# Minibinder edits against a RelE/ParE family toxin

The target is a bacterial type II toxin-antitoxin system RelE/ParE family toxin.

Target sequence: MTTYRAEYTPLFEKNLKRYRSMRRQIRREIGRVLQDPYAGTERLGKVPGGKDLRGCRSIRVTRNFRIIFVICEECRRIPECKFCFCEGLPDETVIFLTVGPHERAYAVREEPLEYAVAS

Starting binder: NDREFIRRVSLKAFEQLERILKEYGISEELSKKFRLFYIEKSHEINKKFREILEKYSPEDKEAKEKIRKELEEEVEKFMSELEKLISQHA

This is the structural model for those sequences.
């Protein structure tokens, strides 16, 4: 058994800071995902009238809080996935896209990952 | 197939990035930023070429081979530029 590699988007990092009171619970669920991202997680689909999240998964942190992520070997096999930044990453990698209240968590965007390199 | 080719090129480039970061002794904090930069740019390049290749039928082998070589060249150029940037932070 191997623990998955983790990559965290700037949006995920921003939301981890925003939801500081939930940080411990969020980190606990991150650990569970990295040990087995297929166990106890929900495959997301095309929401009628909402966002198309095919290729993504979610896990509940609490009743109203979700982590949205992709499993790289899974999302690469789903051509409809708009959040697959995984083409050049090894298998057994998870990208954590966002975390937040249920209504906000599903507002995941296709926008490029933000980054900062000191200039 | 086209997706498998794109992945092979991209994964080789990612492995090259990991070697460069280790070779130059880049801190883990800064390495995370370079990996995110790579992930974003690789996604842009791959999307571009995937969309181009989708315009051709499987029978257009000569055209697809030319496009595949262009992808390899663009990735190679990007990786060369990225290594120069990393070396400046070593």
């Amino acid at each position: 058994m191997t623990t998955y590699r983790a990559e965290y988007t700037p949006l995920f990092e921003k939301n981890l800071k925003r939801y500081r009171s939930m940080r411990r619970q969020i980190r606990r669920e991150i650990g569970r995902v990295l040990q087995d991202p297929y166990a106890g997680t929900e495959r997301l689909g095309k929401v009628p009238g909402g966002k198309d999240l095919r290729g993504c998964r979610s896990i509940r942190v609490t009743r109203n809080f979700r982590i949205i992520f992709v499993i790289c070997e899974e999302c690469r096999r789903i051509p409809e996935c708009k959040f697959c930044f995984c083409e050049g990453l090894p298998d057994e990698t998870v990208i954590f896209l966002t975390v937040g209240p249920h209504e906000r968590a599903y507002a995941v965007r296709e926008e490029p990952l933000e980054y900062a390199v000191a200039s | 197939n086209d997706r498998e080719f794109i992945r092979r090129v991209s994964l080789k480039a990612f492995e090259q990035l990991e070697r460069i970061l280790k070779e130059y002794g880049i801190s883990e904090e800064l390495s995370k930023k370079f990996r995110l930069f790579y992930i974003e740019k690789s996604h842009e390049i791959n999307k571009k070429f995937r969309e181009i290749l989708e315009k051709y039928s499987p029978e257009d082998k000569e055209a697809k081979e030319k496009i595949r070589k262009e992808l390899e060249e663009e990735v190679e150029k990007f990786m060369s530029e990225l290594e120069k940037l990393i070396s400046q932070h070593a």

Binding was never measured; every structure and outcome here is a computed prediction.

## The target-facing sides of helices 1 and 2

The first mutant, R7V with K33W, is expected to weaken the complex greatly. In the starting design, binder Arg7 hydrogen-bonds to the backbone of target Glu87 and Leu89 and forms a salt bridge with Asp91, while binder Lys33 lies against target Ala116 and Val117. The mutant cannot be placed reliably. Valine can make none of arginine's polar bonds, a plausible cause, though Trp33 may contribute.

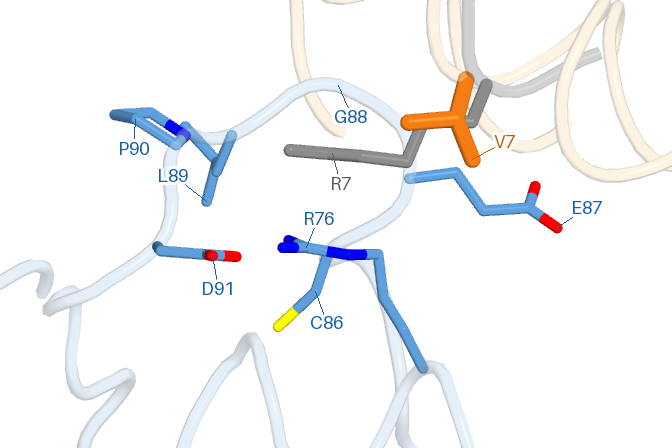
R7V near target Arg76, Glu87, Leu89 and Asp91, with the old side chain gray, the new one orange and target residues blue. These views use one predicted model apiece and draw its polar contacts as dashes; the description keeps to bonds found in a majority of the models.

With R3E, F37L and I39L in place, predicted binding falls steeply. Originally, binder Arg3 grazes target Arg76, Phe37 rests on target Tyr115, and Ile39 sits among target Glu7, Phe85, Leu89 and Leu113. Leucine branches differently and may fit that site poorly, but no dependable pose emerges to show it.

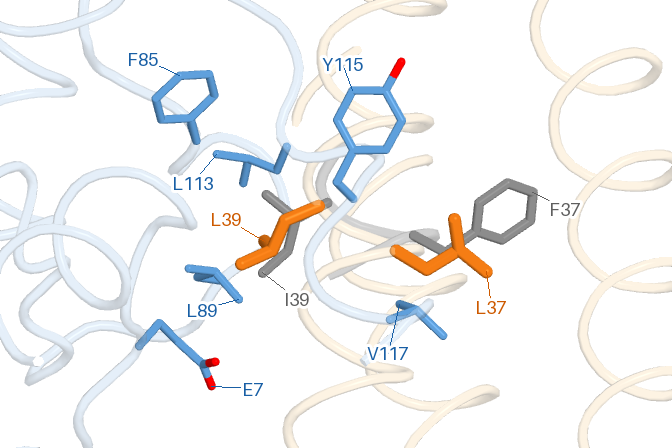
I39L and F37L with target Glu7, Phe85, Leu89, Leu113 and Tyr115.

Next come K32R and F37K. Predicted verdict: a gain, making this mutant the working design. Binder Arg32 brushes target Tyr8 and Glu13, where lysine had no lasting contact. Lys37 gives up phenylalanine's contact with target Tyr115, which binder Leu36 and Ile39 now meet, and binder Leu11 gains target Leu89. Contacts with target Ala116 and Val117 lapse. The benefit may come from this repacking, since both new side chains touch only lightly.

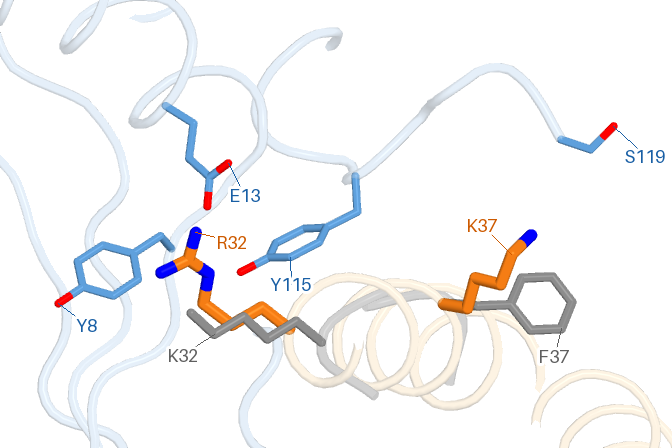
F37K and K32R with target Tyr8, Glu13, Tyr115 and Ser119.

Carrying F14A and E40D, the binder is predicted to be much weaker than the working design. Binder Phe14 had covered target Arg5, Leu89 and Pro90, and Glu40 had leaned on target Tyr115. The mutant's pose is uncertain. Alanine removes a broad nonpolar surface, probably a greater disruption than shortening the acid.

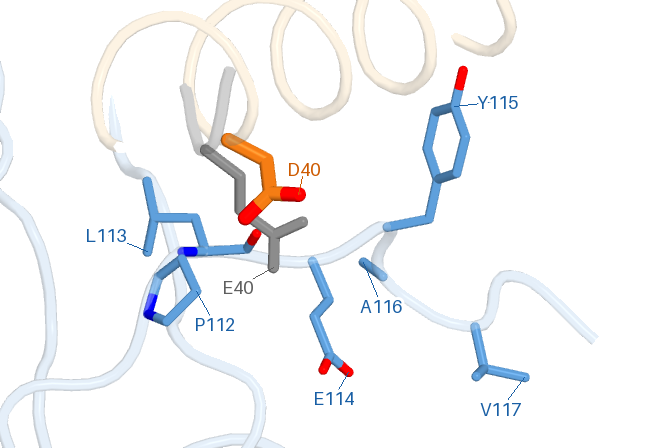
E40D beside target residues Pro112 to Val117.

## Around target Glu7 and the Glu87–Asp91 loop

Once S10R, L11H and R35Y are made, the modelled interaction is badly undermined. Binder Ser10 had skimmed target Gly88, Leu11 had packed against target Leu89 and Pro90, and Arg35 had paired with target Glu7. No reliable pose results. Polar histidine on a nonpolar patch and the removal of a salt bridge are both credible causes.

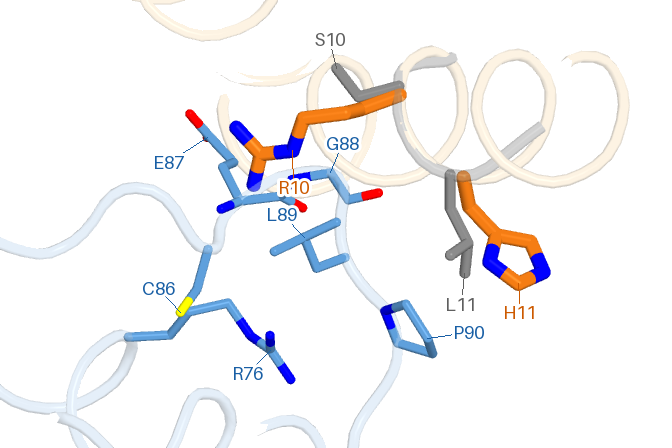
L11H and S10R near target Gly88, Leu89 and Pro90, with the mutant laid onto the earlier design's pose.

The combination of I39A, E51K and R68Y is expected to weaken the complex. Binder Ala39 keeps target Leu89 but loses isoleucine's contacts with Glu7 and Tyr115, and binder Leu11 and Phe14 also lose some packing. Binder positions 51 and 68 stay clear of the target, so the smaller side chain at 39 is the likeliest cause.

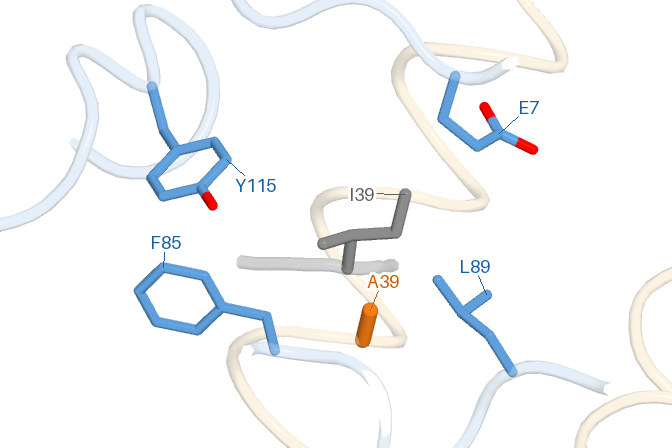
I39A with target Glu7, Phe85, Leu89 and Tyr115.

With S10N and I39F in place, computed binding drops sharply. The mutant has no trustworthy pose. A rigid ring may be too bulky for the space binder Ile39 fills between target Glu7, Leu89 and Tyr115, although asparagine beside target Gly88 could also be responsible.

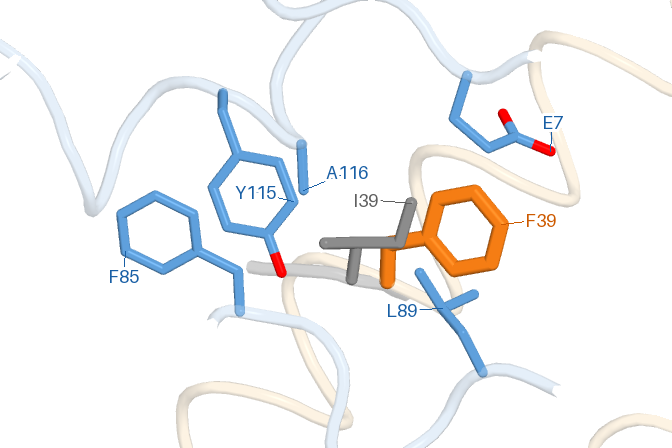
I39F with target Glu7, Phe85, Leu89 and Tyr115.

S10D and Y24K follow. Predicted verdict: a large loss. The binder adopts a different pose, in which Asp10, replacing the serine by target Gly88, pairs with target Arg77 but lies near the like-charged Asp91. Binder position 24 has no lasting contact either way. An acid may be unwelcome beside this acidic loop, despite the new salt bridge.

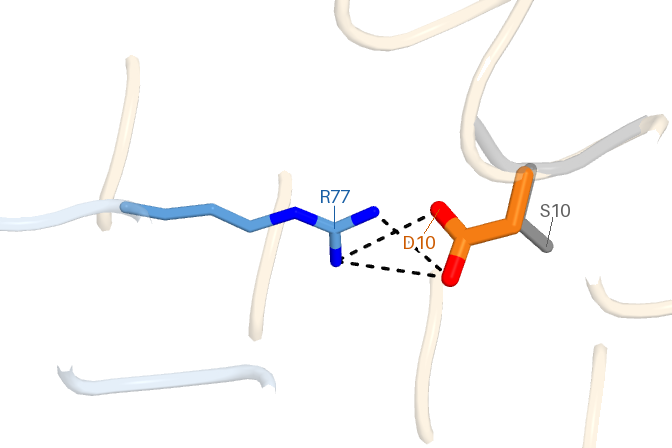
S10D and target Arg77, with the old binder laid onto the new pose.

Carrying L11F, R35I and E40D, the binder is predicted to be weaker than the working design. Binder Phe11 still covers target Leu89 and Pro90, and Asp40 still meets target Tyr115. Ile35, however, cannot replace arginine's salt bridge to target Glu7, and binder Arg7 loses its own to target Asp91. These losses seem to outweigh added contacts with target Phe85 and Glu87.

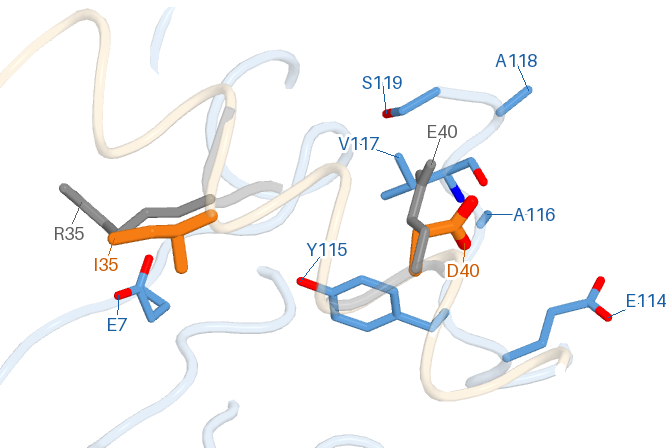
E40D and R35I with target Glu7 and Tyr115.

## Helix 2 and the surface around target Pro10 and Phe85

Once R3N, L36Y and E40M are made, the predicted interaction is strengthened, and this mutant becomes the working design. Binder Tyr36 keeps leucine's contacts with target Pro10 and Tyr115 and adds Thr9. Met40 lies on target Phe85 and Pro112, whereas glutamate met Tyr115. Asn3, like the arginine before it, only grazes target Glu87. A broad ring and a flexible nonpolar chain plausibly suit this surface, though neither is tested alone.

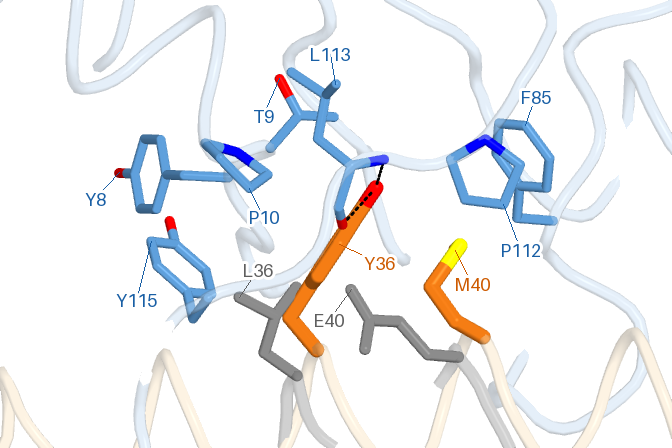
L36Y and E40M with target Thr9, Pro10, Phe85, Pro112 and Tyr115.

Together, I6V, F14Y and I39V are expected to weaken the complex severely. Binder position 6 stays in faint contact with target Glu87. Tyr14 retains target Leu89 and Pro90 but loses Arg5, while Val39 retains Phe85 and Leu89 but loses Glu7. Binder Asn46 also drops its hydrogen bond to target Glu87. Shortening Ile39 is again a suspect, though these modest changes do not fully explain so large a loss.

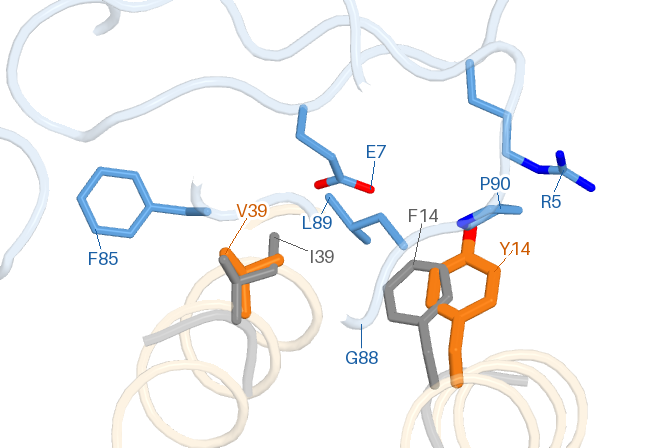
F14Y and I39V with target Arg5, Glu7, Phe85, Leu89 and Pro90.

With Y36L and I39A in place, predicted binding falls a long way. Binder Leu36 holds only target Thr9, releasing Pro10 and Tyr115, and Ala39 loses target Glu7. The salt bridge from binder Arg32 to target Glu13 also disappears. Shrinking side chains a helical turn apart probably leaves this face underfilled.

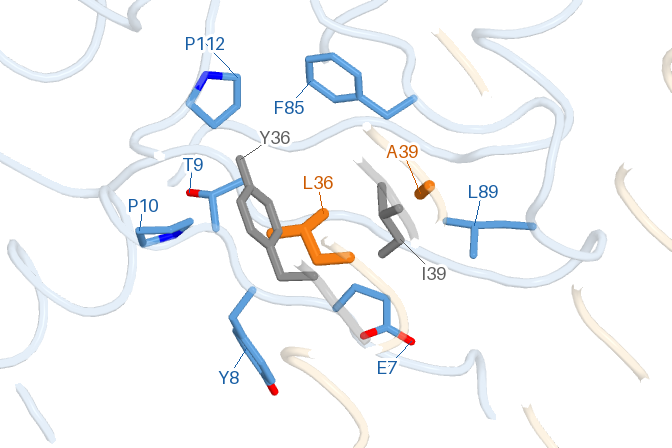
Y36L and I39A with target Glu7, Thr9, Pro10, Phe85 and Leu89.

## Both helices, from target Arg76 to Val117

The next mutant combines R7K, F14M and Y36G. Predicted verdict: a heavy loss. The pose shifts, and binder Lys7 merely brushes target Glu87, without arginine's backbone bonds or its bridge to target Asp91. Met14 keeps only target Leu89, and Gly36 gives up tyrosine's packing. All three could contribute, but positive charge alone appears not to reproduce the bonds of arginine's guanidinium group.

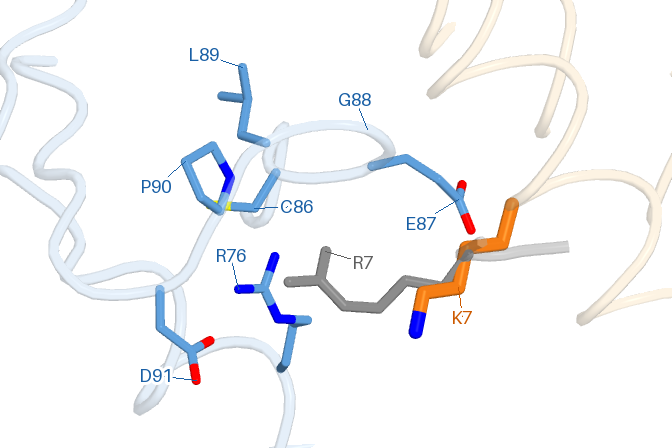
R7K with target Arg76, Glu87, Leu89 and Asp91.

Carrying R7Y and L11T, the binder is expected to be far weaker than the working design. Binder Tyr7 rests against target Arg76 and Gly88 but makes none of arginine's polar bonds. The smaller, more polar Thr11 leaves target Leu89 and Pro90 and only skims Gly88. Both edits probably loosen the hold on this loop.

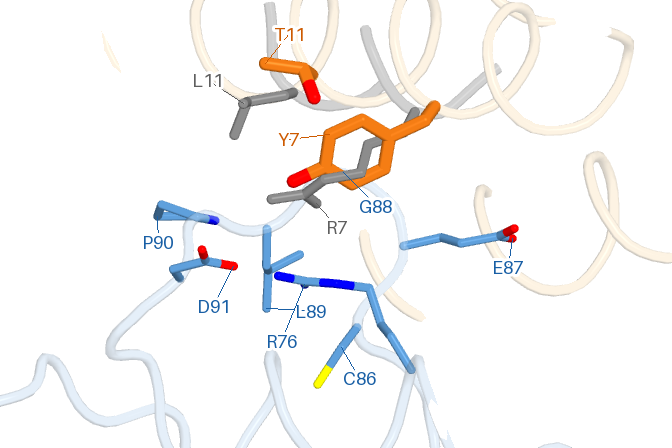
R7Y and L11T with target Arg76 and the Cys86–Asp91 loop.

Once L30I and M40V are made, the modelled interaction is roughly preserved, and the working design is unchanged. Binder position 30 loses a faint contact with target Val117. Val40 trades methionine's packing on target Phe85 and Pro112 for a light touch on Leu113, and binder Tyr36 loses target Tyr115. These contacts appear dispensable here.

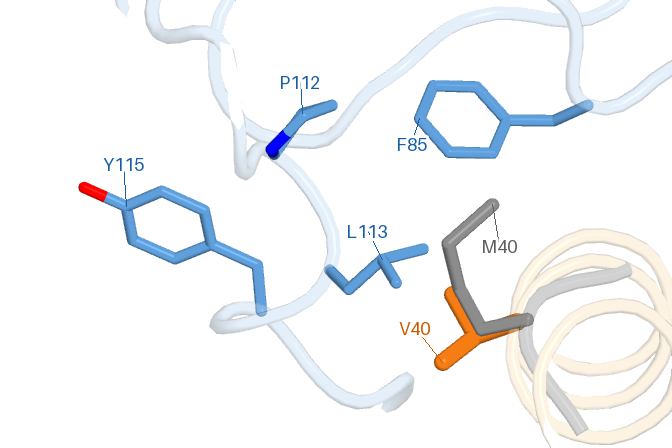
M40V with target Phe85, Pro112, Leu113 and Tyr115.

F14Y with E18N is expected to leave the complex about the same, and is not carried forward. Binder Tyr14 keeps target Leu89 and Pro90 and swaps contact with Arg5 for a hydrogen bond to target Glu7, which may offset the salt bridge lost between binder Glu18 and target Arg5. Tyrosine's acceptability here points toward I39V as the cause of the earlier loss with F14Y, without excluding I6V.

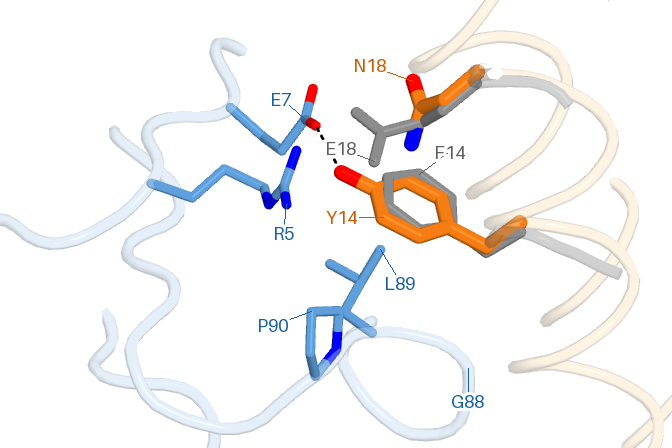
F14Y and E18N with target Arg5, Glu7, Leu89 and Pro90.

With N3R and S10L in place, predicted binding rises, and this mutant becomes the working design. Where asparagine only grazed target Glu87, the restored binder Arg3 forms a salt bridge with it and hydrogen-bonds to the backbone of target Arg76, despite their like charges. Leu10 packs against target Gly88, which serine had only skimmed. Binder Arg7 and Tyr38 gain bonds to the loop's backbone, while Asn46 and Arg50 lose their polar links to target Glu87. Arg3 made little contact in the starting design, so its role may depend on Leu10 or the other retained edits.

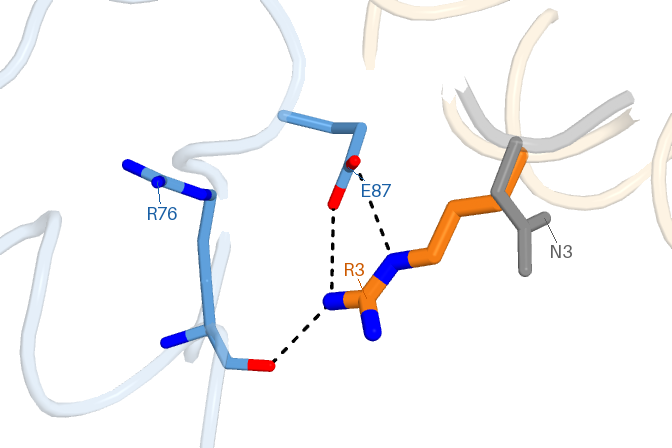
N3R with target Arg76 and Glu87.

## What the target favors

This last mutant is the best overall, with a confidently modelled interface and much stronger predicted binding than the start. It carries S10L, K32R, L36Y, F37K and E40M.

Final binder: NDREFIRRVLLKAFEQLERILKEYGISEELSRKFRYKYIMKSHEINKKFREILEKYSPEDKEAKEKIRKELEEEVEKFMSELEKLISQHA

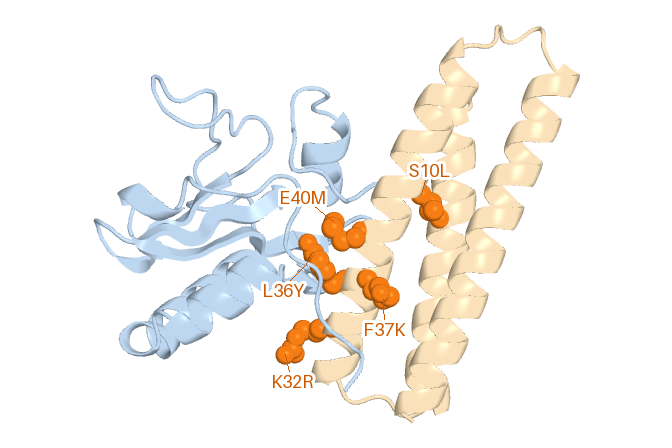
The final complex, with the target pale blue, the binder pale orange and side chains that differ from the start as orange spheres.

The predictions favor a binder that holds the target's Cys86–Asp91 loop with both polar bonds and nonpolar packing. On helix 1, they favor arginine at 7 for the loop's backbone and Asp91, and arginine at 3 for Glu87. Leucines at 10 and 11 and an aromatic ring at 14, phenylalanine or possibly tyrosine, cover target Gly88, Leu89 and Pro90.

On helix 2, they favor isoleucine at 39 against target Glu7 and Leu89, tyrosine at 36 over target Thr9 and Pro10, and arginines at 32 and 35 for target Glu13 and Glu7. Position 40 accepts methionine or valine, and 37 needs no ring.

The predictions disfavor replacing binder Arg7, Arg35 or Ile39, shrinking Phe14 or Tyr36, and placing charged or larger polar side chains at 10 or polar ones at 11. Because every mutant combines edits, each preference remains an inference.